Biochemist: The target is a Trp operon repressor homolog from Vibrio ishigakensis: MSEEEWTKVLQMIEKAVDEGSQQTLLSIMLTADEREALVTRAKILDMLLNQQCSQRQISQDLGVGIATVTRGNNELKNRTDDELKVLSELLKKCQ

The starting design is a 93-residue minibinder: SDEDEKEVRNAKAIADILMFDGDDEGSKLLGLLLFTLKTLQAAKRNPKLLEIAKKAVEKELKEMKESGKASKNEIAAAKATISWLAQKVKEAQ

Backbone model:
């Protein structure tokens, strides 16, 4: 991937932000599998951070391997309280 | 300002968290894209965030080069993002 090719990606992002079409852009740029993975990771983080579910319950409820849930939990442990607060508020908006 | 620095830091953290800090090229590129998207949204209200974001990507590029573990595509994307943000900073002046 050249710098020119990435610059075209950045131009698309800017246009999407200007027009308020970020959702449409992401649906085009990401495969269904990539979108599903992002949604699943967001659900894991919300269940860990806002619902305080056990890692086993999350693994069962979402049908994901326990190693994936553990990785998400470890990522949260690496973050400051301020970062977790912003993330928590973002995730609540998504419900 | 201290609030502006915190906003950019939080945007970077959220992008990295959503990738579960994945080390593969695809995760790194998507994280950079999400960070850039969030930065541009916020910059509509506060253009000063553009320079702070540019410096954050410059720091990341330096770390990539020092580690030797980043792919050519990751390095190219970081360089292009820095150059592009530099142009946006000039346009906002």
């Amino acid at each position: 991937m050249s710098e020119e090719e990435w610059t075209k990606v950045l131009q698309m992002i800017e246009k999407a932000v200007d027009e308020g079409s970020q959702q449409t852009l992401l649906s085009i740029m990401l495969t269904a599998d990539e979108r599903e993975a992002l949604v699943t990771r967001a659900k894991i983080l919300d269940m860990l951070l806002n619902q305080q579910c056990s890692q086993r319950q999350i693994s069962q409820d979402l049908g994901v391997g326990i190693a994936t849930v553990t990785r998400g939990n470890n990522e949260l442990k690496n973050r400051t309280d301020d970062e977790l607060k912003v993330l928590s508020e973002l995730l609540k908006k998504c419900q | 300002s201290d609030e502006d620095e915190k906003e950019v830091r939080n945007a970077k953290a959220i992008a990295d968290i959503l990738m579960f800090d994945g080390d593969d090229e695809g995760s790194k590129l998507l994280g950079l894209l999400l960070f850039t998207l969030k930065t541009l949204q916020a910059a509509k209200r506060n253009p000063k965030l553009l320079e702070i974001a540019k410096k954050a990507v410059e720091k990341e590029l330096k770390e990539m080069k020092e580690s030797g573990k980043a792919s050519k595509n990751e390095i190219a994307a970081a360089k292009a993002t820095i150059s592009w943000l530099a142009q946006k900073v000039k346009e906002a002046q």

Where do they meet?

Structural biologist: On a largely helical surface. The binder's helix 1 and following loop lie along the target's Arg41, Leu45, Arg79 and Val86, while helices 2 and 4 cover its Trp6, Leu10 and Glu14. All structures and binding effects here are computed, with none tested experimentally. Each round is compared with the reference, the best design so far.

Biochemist: Binder Trp84, in helix 4, rests against target Leu10 and Glu14. True or false: W84F would boost affinity.

Structural biologist: False; predicted affinity stays about level, so the reference stands. Phenylalanine keeps those contacts and adds target Gln11, suggesting a smaller aromatic ring suffices.

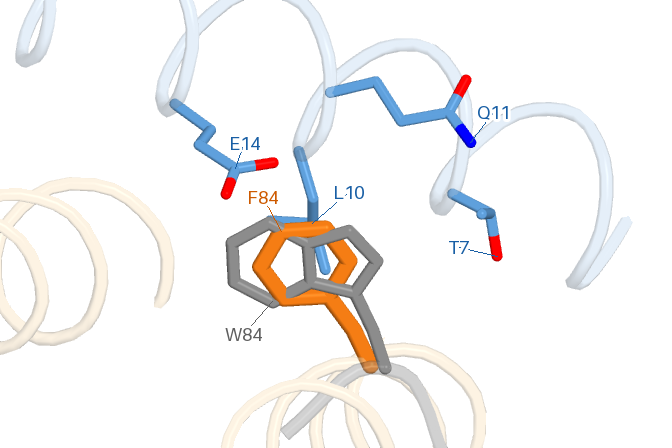
W84F near target Leu10, Gln11 and Glu14, with the old side chain gray, the new one orange and target residues blue. These views use one predicted model apiece and draw its polar contacts as dashes; only those that persist from model to model count as bonds in the text.

Biochemist: Binder Ala13, in helix 1, touches target Glu83. Would A13V be preferred over the reference?

Structural biologist: No, the reference is predicted to bind better. Valine also reaches target Arg79, but binder Asn10 loses its hydrogen bond to target Asp82. The extra bulk may shift the helix.

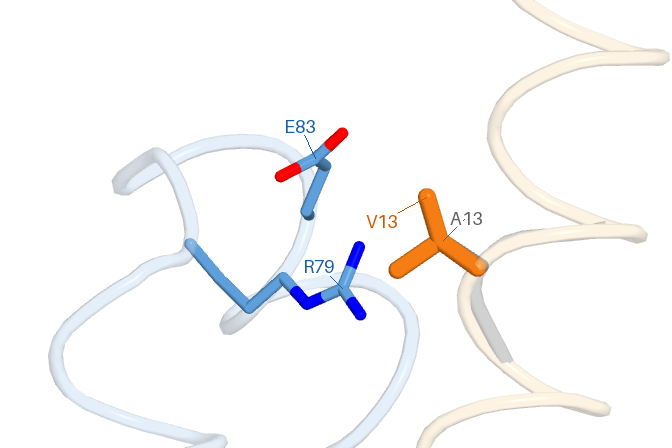
A13V beside target Arg79 and Glu83.

Biochemist: Binder Thr36, in helix 2, contacts target Leu10. Does T36V retain less affinity?

Structural biologist: No, it is predicted to retain about the same, and threonine stays. The similarly shaped valine still meets Leu10, so the hydroxyl seems dispensable.

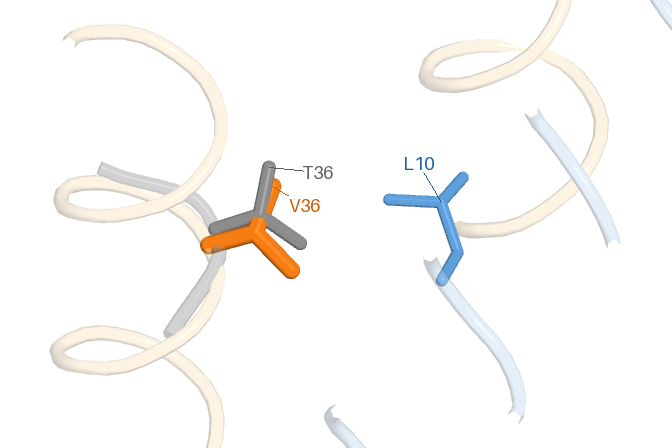
T36V beside target Leu10.

Biochemist: Binder Asp21 sits in the loop after helix 1, near the like charge of target Glu75. True or false: D21L would raise affinity.

Structural biologist: False; predicted affinity falls sharply. Leucine contacts target Arg41, Arg71 and Gly72, with a backbone hydrogen bond to Arg71, while binder Phe20 loses target Arg41, Ile44 and Thr68. Leucine probably displaces its neighbor, a cost that outweighs removing the repulsion.

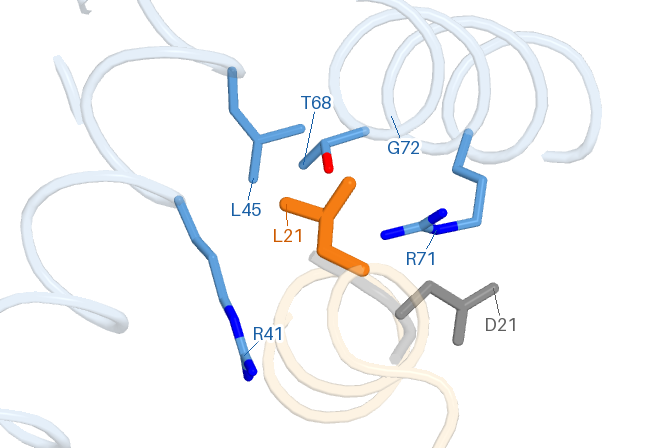
D21L near target Arg41, Arg71 and Gly72, with the old binder laid onto the new pose.

Biochemist: Binder Thr81, in helix 4, hydrogen-bonds to target Trp6. Would T81K be preferred?

Structural biologist: No, the reference is expected to bind far better. Lysine only grazes target Leu10, the hydrogen bond goes, and binder Leu29 and Leu33 lose Trp6 too. A long, charged side chain apparently disrupts the packing around that ring.

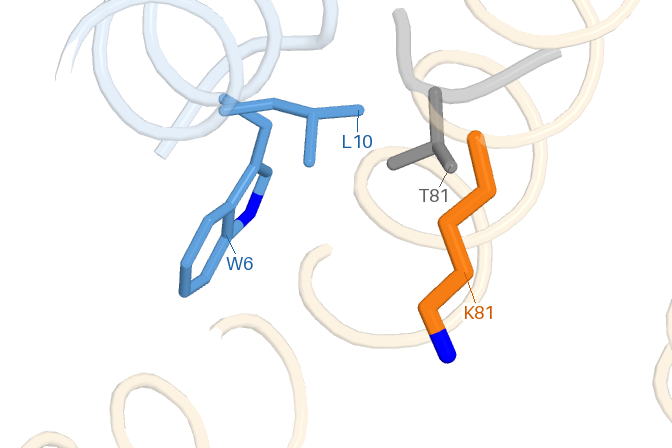
T81K near target Trp6 and Leu10.

Biochemist: Back to binder Ala13, against target Glu83. Does A13Y retain less affinity?

Structural biologist: Yes, less in the prediction. Tyrosine extends to target Arg79 and Leu87, but binder Ile17 loses both, and the Asn10 hydrogen bond disappears again. As with valine, the likely trouble is crowding.

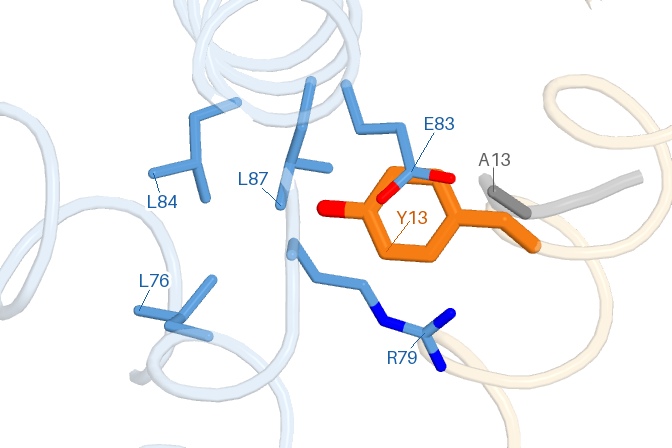
A13Y among target Arg79, Glu83 and Leu87.

Biochemist: The binder's loop residue Phe20 nestles among target Arg41, Ile44, Leu45, Thr68, Arg71 and Gly72. True or false: F20Q would boost affinity.

Structural biologist: False; computed affinity drops steeply. Glutamine gives up that pocket and hydrogen-bonds to target Glu75. Even new salt bridges from binder Asp21 to target Arg41 and Arg71 fail to compensate, probably because burying the nonpolar ring is worth much more.

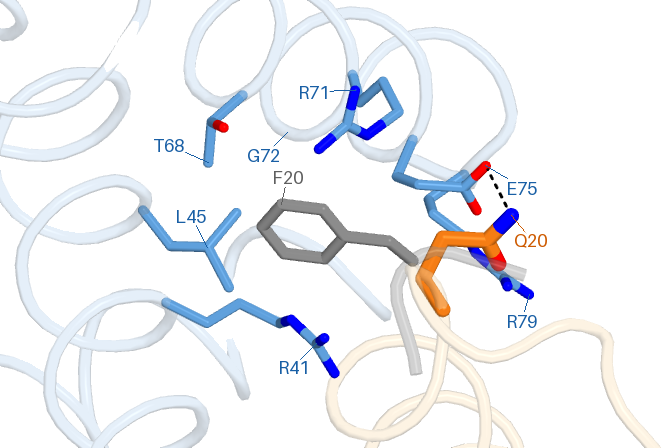
F20Q with target Arg41, Leu45, Arg71 and Glu75.

Biochemist: Binder Ile17, in helix 1, lies against target Leu45, Arg79 and Leu87. Would I17M be preferred?

Structural biologist: No; neither is predicted to bind clearly better, so isoleucine stays. Methionine keeps Arg79 and Leu87 and trades Leu45 for target Glu75 and Glu83. Either nonpolar side chain seems to fill the space adequately.

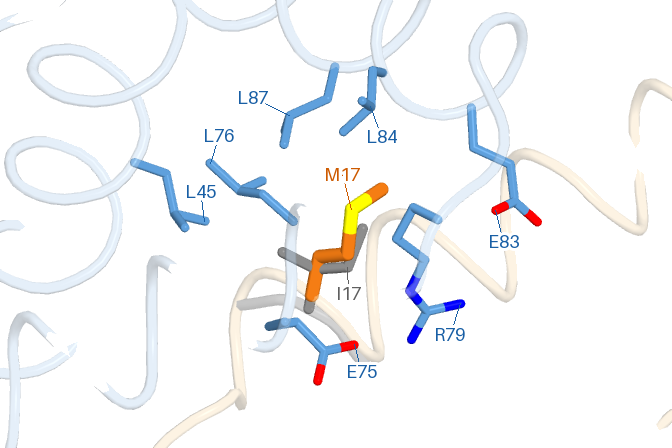
I17M among target Leu45, Glu75, Arg79 and Leu87.

Biochemist: Binder Asn10, in helix 1, hydrogen-bonds to target Asp82. Does N10R retain less affinity?

Structural biologist: Yes, the models give it less. Arginine leans on target Val86 and forms no salt bridge with Asp82. It may be too long to pair with that carboxylate, however suitable its charge.

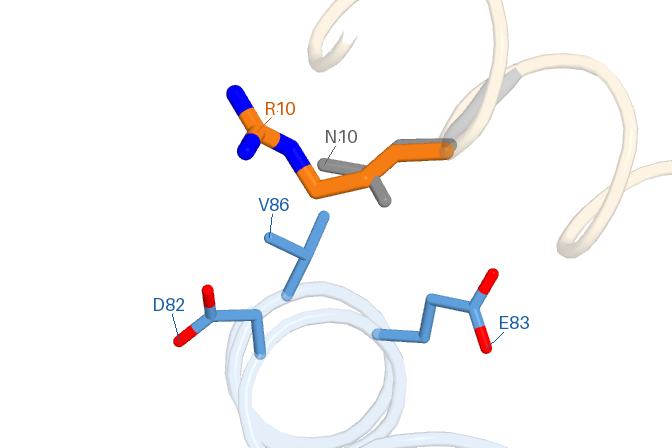
N10R near target Asp82, Glu83 and Val86.

Biochemist: Binder Lys79, in helix 4, contacts target Glu3. True or false: K79A would increase affinity.

Structural biologist: False; expected affinity is about unchanged, and lysine stays. Alanine hardly reaches Glu3, so that contact probably contributes little.

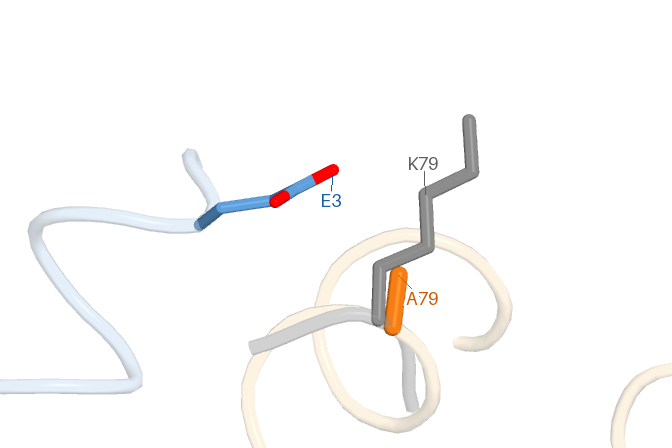
K79A near target Glu3.

Biochemist: Binder Leu30, in helix 2, meets the target's own Leu30 and Leu38. Would L30I be preferred?

Structural biologist: Yes, it is predicted to bind better and becomes the reference. Isoleucine keeps target Leu30 and exchanges Leu38 for Glu34. Binder Met19 gains target Arg41, Phe20 gains Glu75, and Asp21 leaves Glu75 for a salt bridge with Arg71. The different branching may seat the loop better, though that bridge also appears in variants that fare no better.

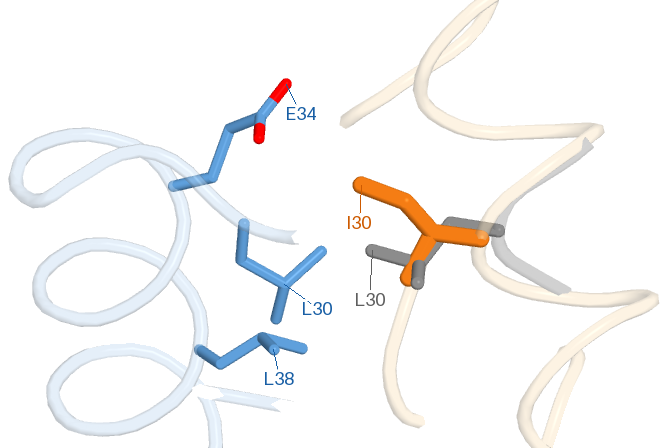
L30I beside target Leu30, Glu34 and Leu38.

Biochemist: Binder Phe35, in helix 2, has no lasting contact with the target. Does adding F35Q leave less affinity?

Structural biologist: No, predicted affinity is much higher, and the reference now carries L30I+F35Q. Glutamine makes no lasting contact either. Binder Lys6 gains target Val86 and Thr81 gains Leu10, while binder Leu40 loses target Ile13 and Val17, and Lys44 loses its hydrogen bond to the Val17 backbone. These shifts don't explain so large a gain; an effect on the binder's own helix packing is possible.

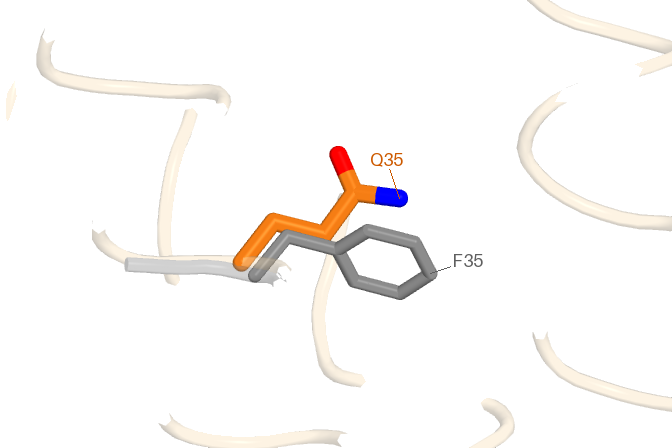
F35Q, with no target residue close enough to be drawn.

Biochemist: Binder Lys38, also in helix 2, just brushes target Leu90. True or false: K38A would boost affinity.

Structural biologist: False; modelled affinity goes down. Alanine has no steady target contact, and binder Lys6 loses target Val86, although the hydrogen bonds from binder Asn10 and Lys44 return. The contacts offer no clear explanation.

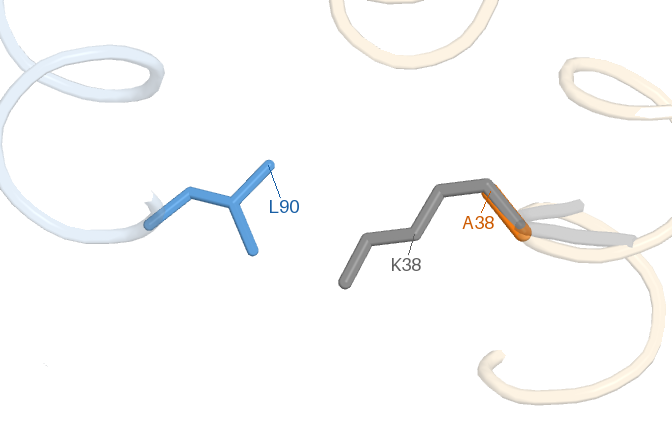
K38A near target Leu90.

Biochemist: Binder Ala80, in helix 4, sits against target Glu3 and Trp6. Would A80S be preferred?

Structural biologist: No, the predictions favor the reference. Serine keeps both contacts and adds hydrogen bonds to target Thr7 and the Glu3 backbone. Those may not repay stripping water from its hydroxyl, and serine also favors helices less than alanine does.

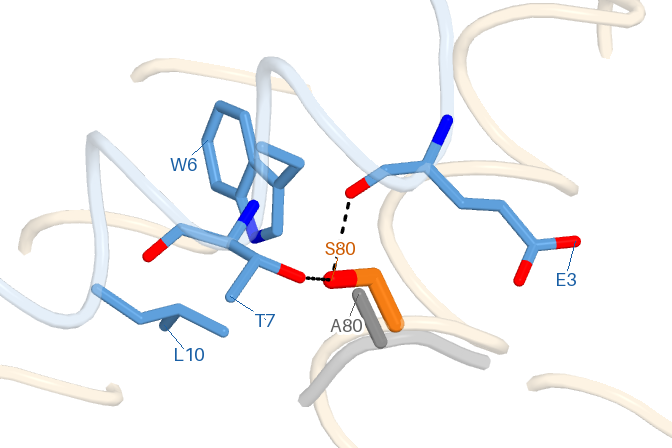
A80S beside target Glu3, Trp6 and Thr7.

Biochemist: Binder Lys69, in a loop, makes no persistent target contact. Does K69N retain less affinity?

Structural biologist: No, computed affinity is about the same, so lysine stays. Asparagine also remains clear of the target, which probably explains the indifference.

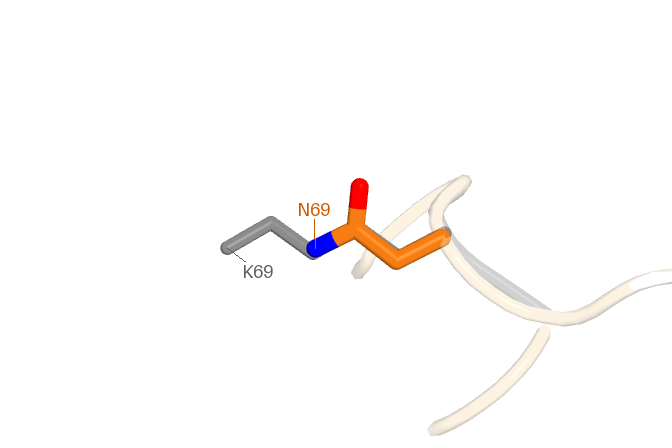
K69N, with no target residue near enough to be drawn.

Biochemist: Binder Ile30 touches target Leu30 and Glu34. True or false: I30Y would raise affinity.

Structural biologist: False; predicted affinity falls a long way. Tyrosine keeps both contacts and hydrogen-bonds to Glu34, but binder Met19 loses target Arg41, binder Lys6 and Asn10 lose target Val86, and binder Asp21 is again near target Glu75. The ring is probably too bulky where leucine fits and isoleucine fits better.

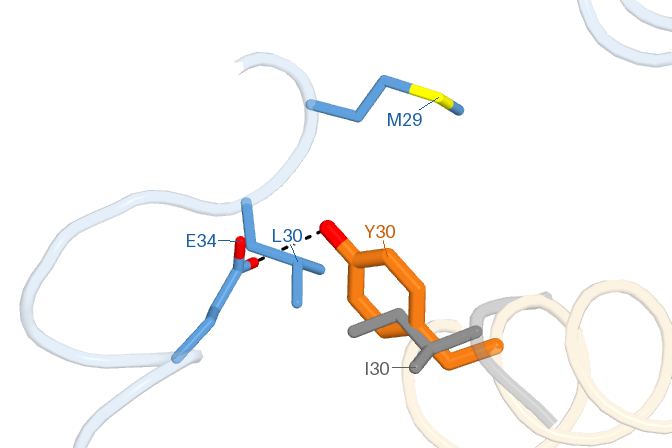
I30Y beside target Met29, Leu30 and Glu34.

Biochemist: Which design comes out best overall?

Structural biologist: L30I+F35Q, with a confidently modelled interface and far better predicted binding than the start: SDEDEKEVRNAKAIADILMFDGDDEGSKLIGLLLQTLKTLQAAKRNPKLLEIAKKAVEKELKEMKESGKASKNEIAAAKATISWLAQKVKEAQ

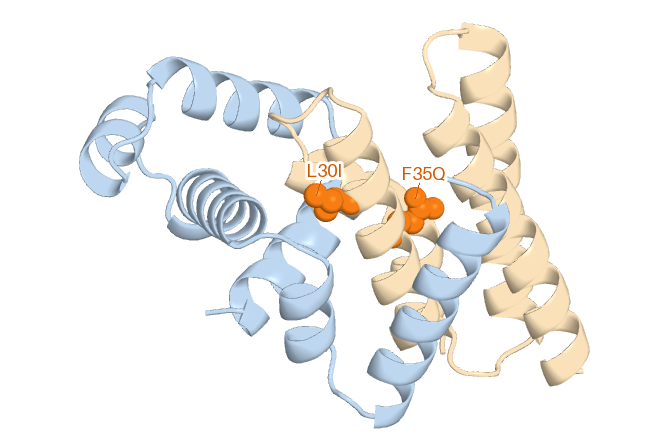
The final complex, target pale blue and binder pale orange, with the side chains of Ile30 and Gln35 as orange spheres.

Biochemist: So what does this target want from a binder?

Structural biologist: The predictions favor well-fitted nonpolar packing at both ends of the site. At one end, binder Phe20 fills the pocket around target Ile44 and Leu45, with isoleucine or methionine at 17 and Asp21 pairing with target Arg71. At the other, binder Ala80 and Thr81 fit against target Trp6, with an aromatic at 84 over target Leu10. Between them, isoleucine is favored at binder position 30. The models also prefer alanine at 13, asparagine to arginine at 10, lysine at 38 and, away from the interface, glutamine at 35, while 36, 69 and 79 tolerate the substitutions tried.

They disfavor extra bulk at 13 or 30, glutamine at 20, leucine at 21, and serine at 80 or lysine at 81. Here a new hydrogen bond or salt bridge is not expected to make up for disturbed packing.